Scientist: What stands out at this site on the DUF4375 domain-containing protein from Jeotgalibacillus?

Colleague: A phenylalanine on a strand, offering an aromatic surface amid many acidic side chains. The structures and binding effects we discuss are inferred by computation, not observed.

Scientist: The target sequence is: MKIELNNQQYKKLIQALYLGDLVLHSMKESEEDQDEDFINTEQYLLSFAKEAGMAEYVDYDEELQLYFPSILMEQEFDLSMRIYEQEILPDQLAATLARNELEEKLEKNELDQNEAVHLLLELEEEYLDQITQKGLKNVYLK

The starting nanobody is: DVQLQESGGGLVQAGGSLRLSCAASGSFSFSYNVGWWRQAPGKEREFVARIYSRVRRVLADSVKGRFTISIDSAENTLALQMNRLKPEDTAVYYCFARGETDYWGQGTQVTVSS

Modelled complex:
């Protein structure tokens, strides 16, 4: 199968690969857990960077025979991931706080499973509302 | 500018483990584009392990499954955990970091006895 890409489409494809790599491998602690098919596909596509007018975005290490994101690629594409992480932080914090409170009640055998599900949803909404209205200024570590 | 210093080397029996650490001087913070190379007597320096980005690691085929590379953000150190060591792992191990230029440590000796 063949597909034809212009330079802008290639750049967006490489951006998607960069972000996909972050998502696929952020929780992996060893090389054995890395997706070899993804890595092989990434290496193949990055090899066209010079032809696609993106030579500044990809470094080739002669010793390793591997293509790496350049500092330019990282600076430009990491921004999207950092913005995403900031946008989900209120939701993730609210969910964590709600789960901790629910776990305390479950340890006391105060709730059945249906009650637990309803309480979790209510707690998440309440914590999210507080964080949205007040920001993180009221969050403290002890 | 940046000075890198390895520690944790030494003598160990085959099958044993060692953990190498690399600290940086000044305000340098380890994040990614950092790694380890090694050089055995009479041989060329060879790649061991590298962190590319926040999540991506590559290890040399000879150490896959035995070595783990990581960054300790609290201590601001680059670490190499070496398990199931073999006599062939005997070498001077060098810390590497890429910034505006490439920075190399002075090396730490690892000796694995049979």
């Amino acid at each position: 199968m063949k597909i034809e890409l212009n330079n802008q489409q290639y750049k967006k494809l490489i951006q998607a690969l960069y972000l996909g790599d972050l998502v696929l491998h952020s929780m992996k602690e060893s090389e054995e857990d890395q997706d070899e098919d993804f890595i092989n596909t990434e290496q193949y596509l990055l090899s066209f960077a010079k032809e696609a007018g993106m030579a500044e975005y990809v470094d080739y290490d002669e010793e390793l025979q591997l293509y790496f994101p350049s500092i330019l690629m990282e600076q430009e594409f990491d921004l999207s991931m950092r913005i995403y992480e900031q946008e989900i932080l209120p939701d993730q914090l609210a969910a964590t706080l709600a789960r901790n409170e629910l776990e305390e009640k479950l340890e006391k055998n105060e709730l059945d499973q249906n009650e637990a599900v309803h309480l979790l949803l209510e707690l998440e909404e309440e914590y999210l509302d507080q964080i949205t209205q007040k920001g993180l200024k009221n969050v403290y570590l002890k | 500018d940046v000075q890198l210093q390895e520690s944790g080397g030494g003598l160990v029996q085959a099958g044993g483990s060692l953990r190498l650490s690399c600290a940086a001087s000044g305000s340098f913070s380890f994040s990614y584009n950092v790694g380890w190379w090694r050089q055995a007597p009479g041989k060329e320096r060879e790649f061991v392990a590298r962190i590319y980005s926040r999540v991506r690691r590559v290890l040399a085929d000879s150490v896959k499954g035995r070595f783990t590379i990581s960054i300790d953000s609290a201590e601001n150190t680059l670490a190499l955990q070496m398990n199931r060591l073999k006599p062939e792992d005997t070498a001077v191990y060098y810390c590497f970091a890429r910034g505006e230029t490439d920075y190399w440590g002075q090396g730490t000796q690892v000796t694995v006895s049979s």

Numbering runs straight along each chain, with no antibody scheme. Where does the binder sit?

Colleague: Its CDR2 makes most of the contacts. Arg50 and Tyr52 meet that phenylalanine, target Phe68, while Arg50 and Arg56 form salt bridges to target acids.

Scientist: Do the binder swaps Tyr32 to His in CDR1 and Val55 to Leu in CDR2 weaken binding?

Colleague: Yes, they are predicted to. Tyr32 rests against target Glu74, and Val55 against target Leu22, His25 and Ser26. The mutant has no reliable placement, so contacts cannot explain the loss. The start remains our working design.

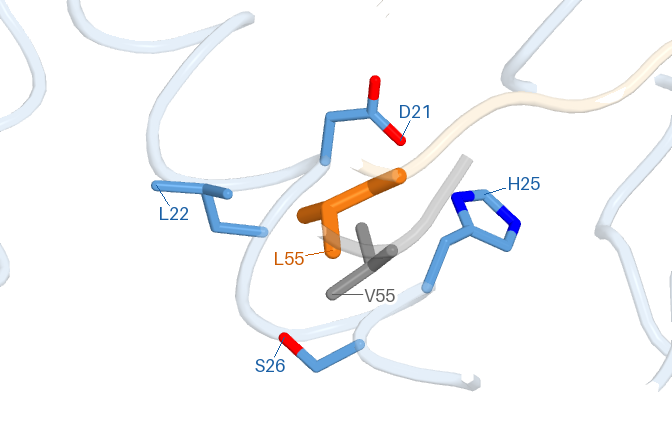
Binder Val55 to Leu near target Asp21, Leu22, His25 and Ser26, with the old side chain gray, the new one orange and target residues blue. Each close-up shows one of several predicted models, with close polar atoms joined by dashes; the discussion ignores those that don't recur across predictions.

Scientist: Does Ser53 to Gly in CDR2 raise, lower or preserve binding?

Colleague: It preserves it, in the prediction. Ser53 only grazes target Tyr18, Asp21, Leu22 and Glu74, and glycine still brushes Leu22 and Glu74. The hydroxyl seems to contribute little in this pose. We keep serine.

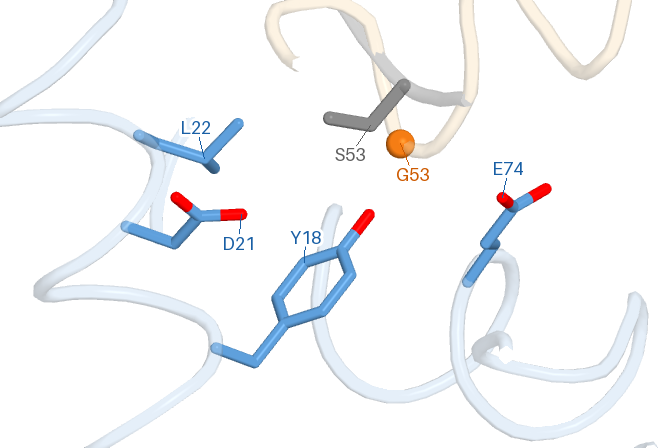
Binder Ser53 to Gly near target Tyr18, Asp21, Leu22 and Glu74.

Scientist: Is Tyr32 to His with Asn33 to Val, both in CDR1, bad news?

Colleague: No, good news: predicted binding rises sharply, and this becomes the working design. Where tyrosine meets only target Glu74, His32 hydrogen-bonds to it and nestles against Phe68, Ser70 and Ile71. Asn33 hardly reaches Glu74, whereas Val33 leans on Phe68. Binder Tyr52 and Ser53 also gain hydrogen bonds to target Asp61 and Glu74, respectively. A compact polar ring beside a greasy side chain plausibly suits this mixed surface, though neither swap can take sole credit.

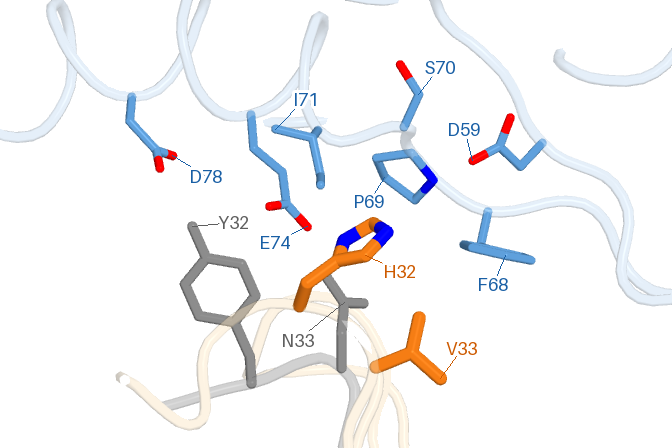
Binder Tyr32 to His and Asn33 to Val near target Phe68, Ser70, Ile71 and Glu74.

Scientist: Take Phe28 to Val, Val55 to Leu, Thr101 to Ser and Asp102 to Glu. Which binds more tightly, that mutant or the working design?

Colleague: The mutant is predicted to, so all four swaps carry forward. Val55 here touches target Leu22 and His25, and the longer leucine also reaches Asp21 and Ser26. Position 28 in CDR1 and positions 101 and 102 in CDR3 make no lasting contact before or after. Leucine is the likeliest contributor, but it is not isolated, and its earlier appearance in a weaker mutant suggests context matters.

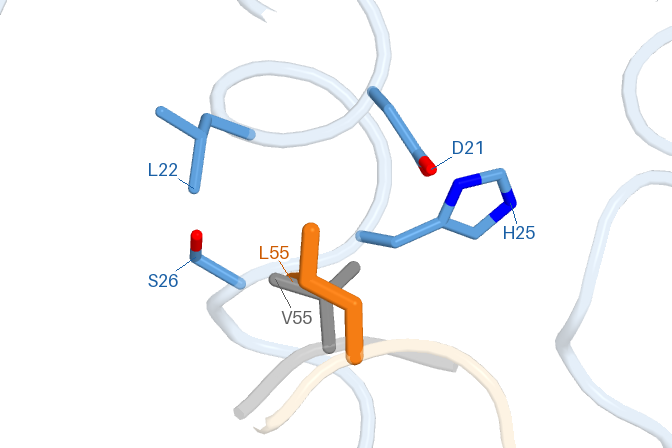
Binder Val55 to Leu beside target Asp21, Leu22, His25 and Ser26.

Scientist: Do Val33 to Leu, Ser53 to Gly, Leu55 to Val and Arg98 to Lys together weaken binding?

Colleague: Yes, in the model they do, so we leave them behind. Leu33 loses valine's contact with target Phe68, Gly53 gives up the hydrogen bond to Glu74, and Val55 falls short of Ser26. In CDR3, Lys98 loses arginine's faint touch on Phe68. Binder His32 leaves that ring too, so poorer coverage of it may contribute.

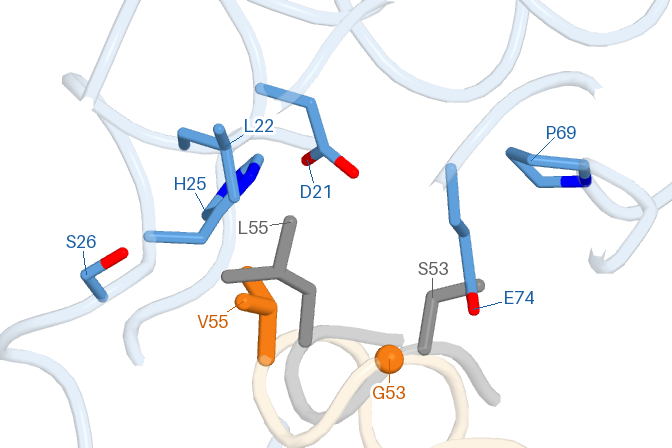
Binder Leu55 to Val and Ser53 to Gly near target Leu22, His25, Ser26 and Glu74.

Scientist: What about His32 to Ala with Leu55 to Ile: is binding raised, lowered or preserved?

Colleague: Greatly lowered, by prediction, so neither stays. Ala32 holds target Glu74 only through its backbone, losing histidine's fit against Phe68, Ser70 and Ile71. Binder Val33 also comes off Phe68. Ile55 trades target Ser26 for Tyr18, a smaller change, so I suspect the missing ring matters more.

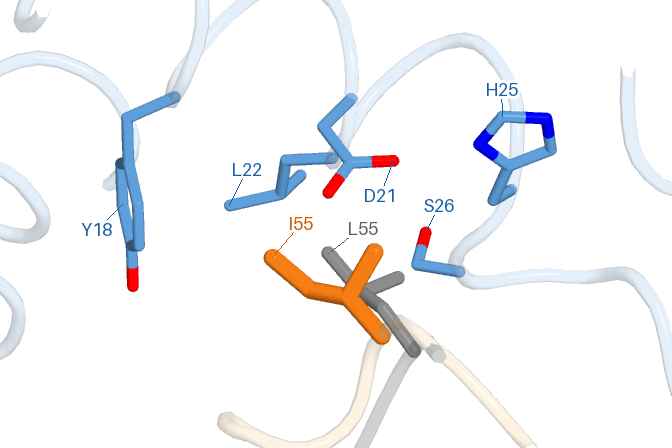
Binder Leu55 to Ile near target Tyr18, Asp21, Leu22, His25 and Ser26.

Scientist: Is Arg56 to Glu in CDR2, with Gly99 to His in CDR3, bad news?

Colleague: Yes, predicted binding suffers badly, and we drop both. Arg56 forms salt bridges with target Asp21 and Glu42. Glutamate still touches Ile39 but puts a negative charge beside those acids, and neighboring binder Leu55 loses target His25 and Ser26. Position 99 only skims target Ile71 either way, making repulsion the likelier cause.

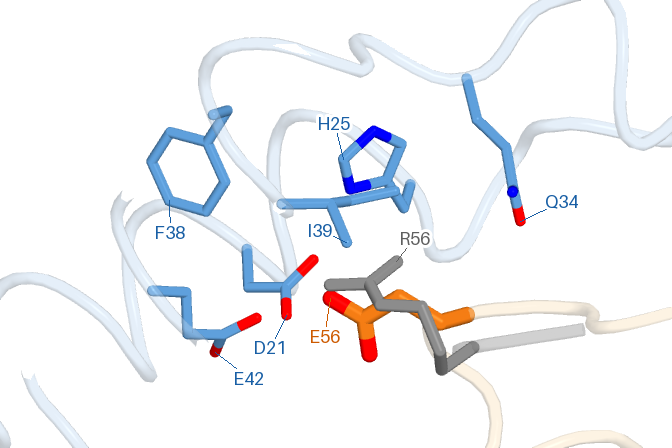
Binder Arg56 to Glu near target Asp21, Ile39 and Glu42.

Scientist: Compare Ser31 to Val, in CDR1, with the working design. Which binds more tightly?

Colleague: The working design, by a wide predicted margin, so serine stays. Ser31 scarcely touches target Glu74, yet the mutant cannot be placed with confidence. The contacts don't explain that. Perhaps branched valine disturbs the loop that presents His32 and Val33.

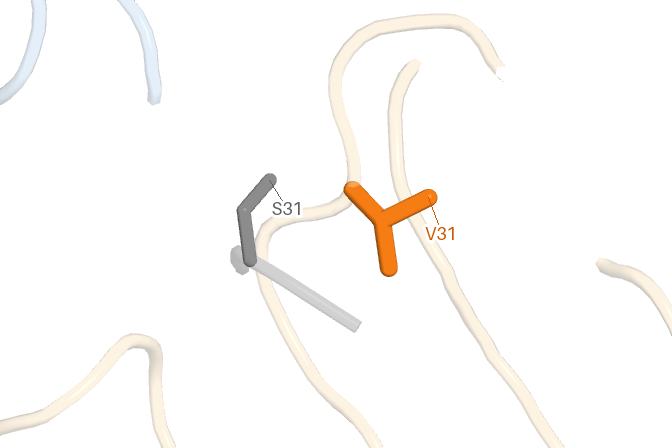
Binder Ser31 to Val, laid onto the working design's pose, with no target residue close enough to draw.

Scientist: Does Arg50 to Tyr in CDR2, with Leu55 to Val, weaken binding?

Colleague: Yes, it is expected to, and neither is kept. Tyr50 preserves contact with target Leu64, but a neutral ring cannot replace arginine's salt bridges to Asp61 and Glu63. Val55 loses target Asp21, and binder His32 and Val33 both slip off Phe68. The cost may be shared between lost charge and looser packing.

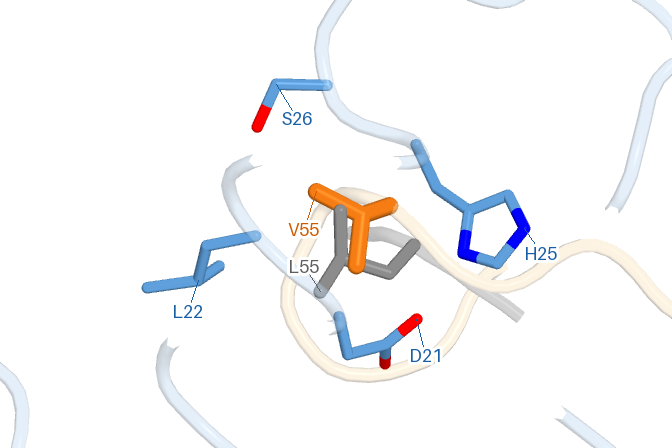
Binder Leu55 to Val near target Asp21, Leu22, His25 and Ser26.

Scientist: Does Ser53 to Asn raise, lower or preserve binding?

Colleague: It raises predicted binding and joins the working design. Like serine, asparagine hydrogen-bonds to target Glu74, but it also rests against Pro69 and hydrogen-bonds to that residue's backbone. Binder Arg57 gains contact with target Ser30 as well. This swap stands alone, so it earns the credit, probably because the longer amide can bridge to both partners.

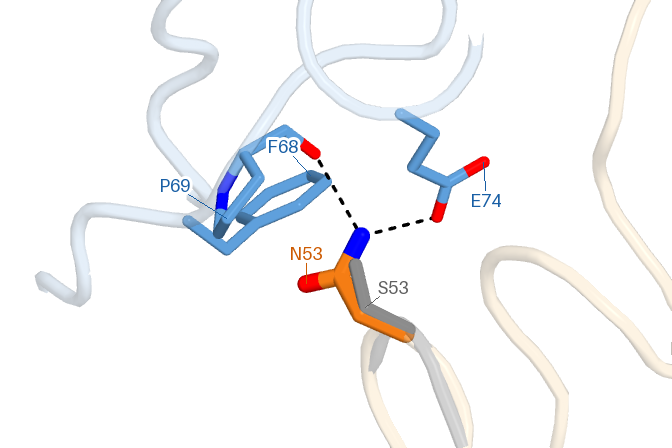
Binder Ser53 to Asn near target Phe68, Pro69 and Glu74.

Scientist: Is Arg50 to Ile with Tyr52 to Phe, both in CDR2, bad news?

Colleague: Yes, modelled binding falls steeply, so we keep neither. Ile50 touches target Phe68 but gives up Leu64 and the salt bridges to Asp61 and Glu63. Phe52 lies against Phe68 and Pro69, losing tyrosine's hydrogen bond to Asp61 and its contacts with Leu64 and Leu66. Binder Asn53 also loses its bond to the Pro69 backbone. A new salt bridge from binder Arg98 to Asp61 apparently cannot compensate. This acidic strand edge seems to need polar partners.

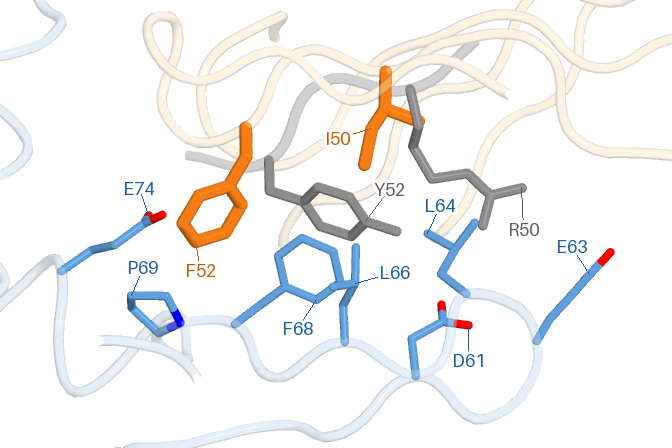
Binder Arg50 to Ile and Tyr52 to Phe near target Asp61, Glu63, Leu64 and Phe68.

Scientist: Which binds more tightly, a mutant with Asn53 to Gly and Leu55 to Thr, or the working design?

Colleague: The working design is predicted to, and it stands. Gly53 loses the hydrogen bonds to target Pro69 and Glu74. Thr55 still touches Leu22, His25 and Ser26 and now hydrogen-bonds to Asp21. That bond doesn't rescue the pair, though threonine alone might be harmless.

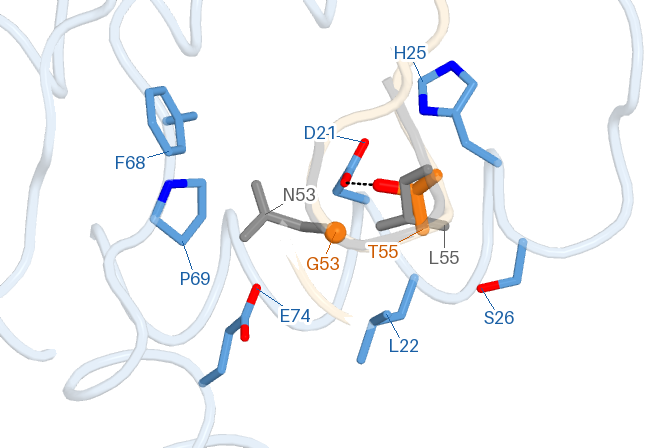
Binder Asn53 to Gly and Leu55 to Thr near target Asp21, Leu22, Pro69 and Glu74.

Scientist: Do Asn53 to Gly, Arg57 to Phe, Arg98 to Lys and Gly99 to Gln weaken binding?

Colleague: Yes, by prediction, so none carries forward. Gly53 again loses asparagine's bonds. In CDR2, Phe57 lies along target Glu29, Ser30, Glu31 and Gln34 and keeps its backbone bond to Gln34, but lacks arginine's hydrogen bonds to the backbone of Lys28 and Glu29. Positions 98 and 99 remain marginal. Lost hydrogen bonds plausibly outweigh the gains, which include a salt bridge from binder Lys64 to target Glu31.

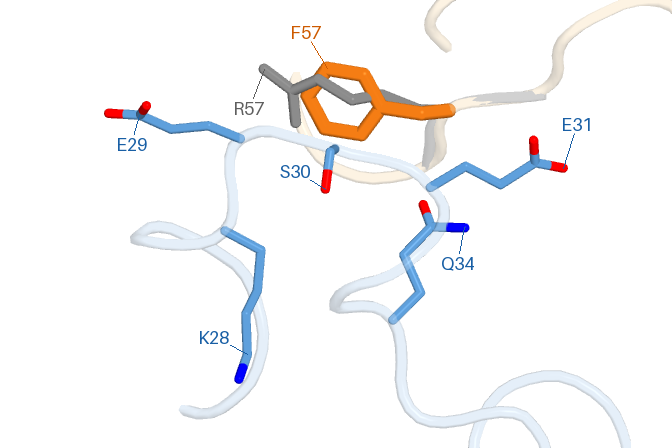
Binder Arg57 to Phe near target Lys28, Glu29, Ser30, Glu31 and Gln34.

Scientist: Now Arg50 to Pro, Tyr52 to Phe, Arg57 to His and Val58 to Leu, all in CDR2. Raised, lowered or preserved?

Colleague: Predicted binding is much lower, and we discard them. No trustworthy pose emerges, so new contacts are unknown. The swaps remove the groups that bond to target Asp61 and Glu63, shorten the side chain reaching the Lys28 and Glu29 backbone, and enlarge the valine touching Leu64. Proline might also distort the binder's backbone.

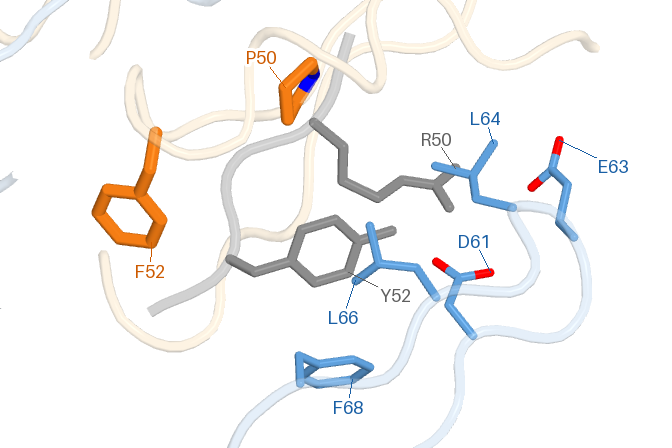
Binder Arg50 to Pro and Tyr52 to Phe, laid onto the working design's pose, near target Asp61, Glu63, Leu64 and Phe68.

Scientist: Is it bad news to combine Arg50 to Tyr, Arg56 to Asn, Gly99 to Trp and Glu100 to Leu?

Colleague: Yes, expected binding suffers heavily, and the working design stays. Again the placement is uncertain. Gly99 and Glu100 in CDR3 only brush target Ile71, with Glu100 also near Gln75, whereas the arginines pair with Asp61, Glu63, Asp21 and Glu42. Removing both charges is a plausible cause, though tryptophan's bulk could contribute.

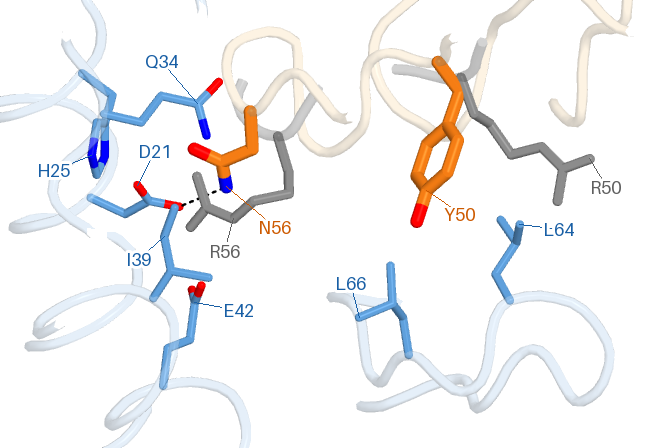
Binder Arg50 to Tyr and Arg56 to Asn near target Asp21, Ile39, Glu42 and Leu64.

Scientist: Which design comes out best overall?

Colleague: The one carrying Phe28 to Val, Tyr32 to His, Asn33 to Val, Ser53 to Asn, Val55 to Leu, Thr101 to Ser and Asp102 to Glu. It is predicted to bind far better than the start, with a confidently modelled interface.

Its sequence is: DVQLQESGGGLVQAGGSLRLSCAASGSVSFSHVVGWWRQAPGKEREFVARIYNRLRRVLADSVKGRFTISIDSAENTLALQMNRLKPEDTAVYYCFARGESEYWGQGTQVTVSS

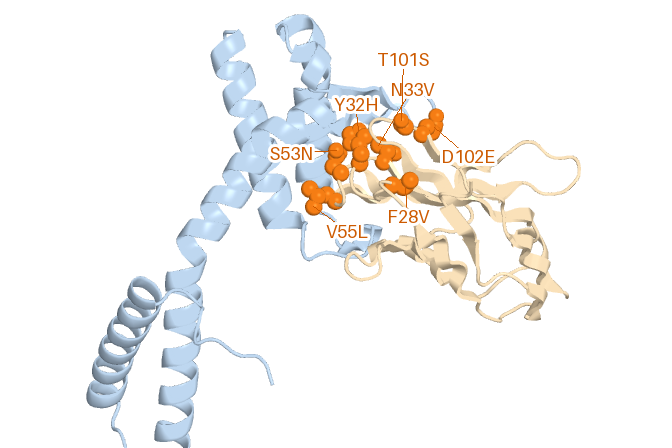
The whole final complex, with the target pale blue, the binder pale orange and side chains that differ from the start as orange spheres.

Scientist: So what does this target want from a binder?

Colleague: The predictions favor positive charge facing its acids: binder Arg50 at target Asp61 and Glu63, and Arg56 at Asp21 and Glu42. They favor covering target Phe68 with a compact polar ring at binder position 32, valine at 33 and tyrosine at 52, whose hydroxyl can also reach Asp61. Binder Asn53 supplies an amide for target Pro69 and Glu74, Leu55 a nonpolar side chain for the helix around Leu22 and His25, and Arg57 hydrogen bonds to the nearby loop's backbone.

They argue against valine at binder position 31. With less certainty, since those swaps come in groups, they also disfavor an acid at 56, shrinking His32 or Asn53, and trading the polar groups at 50, 52 and 57 for purely greasy ones.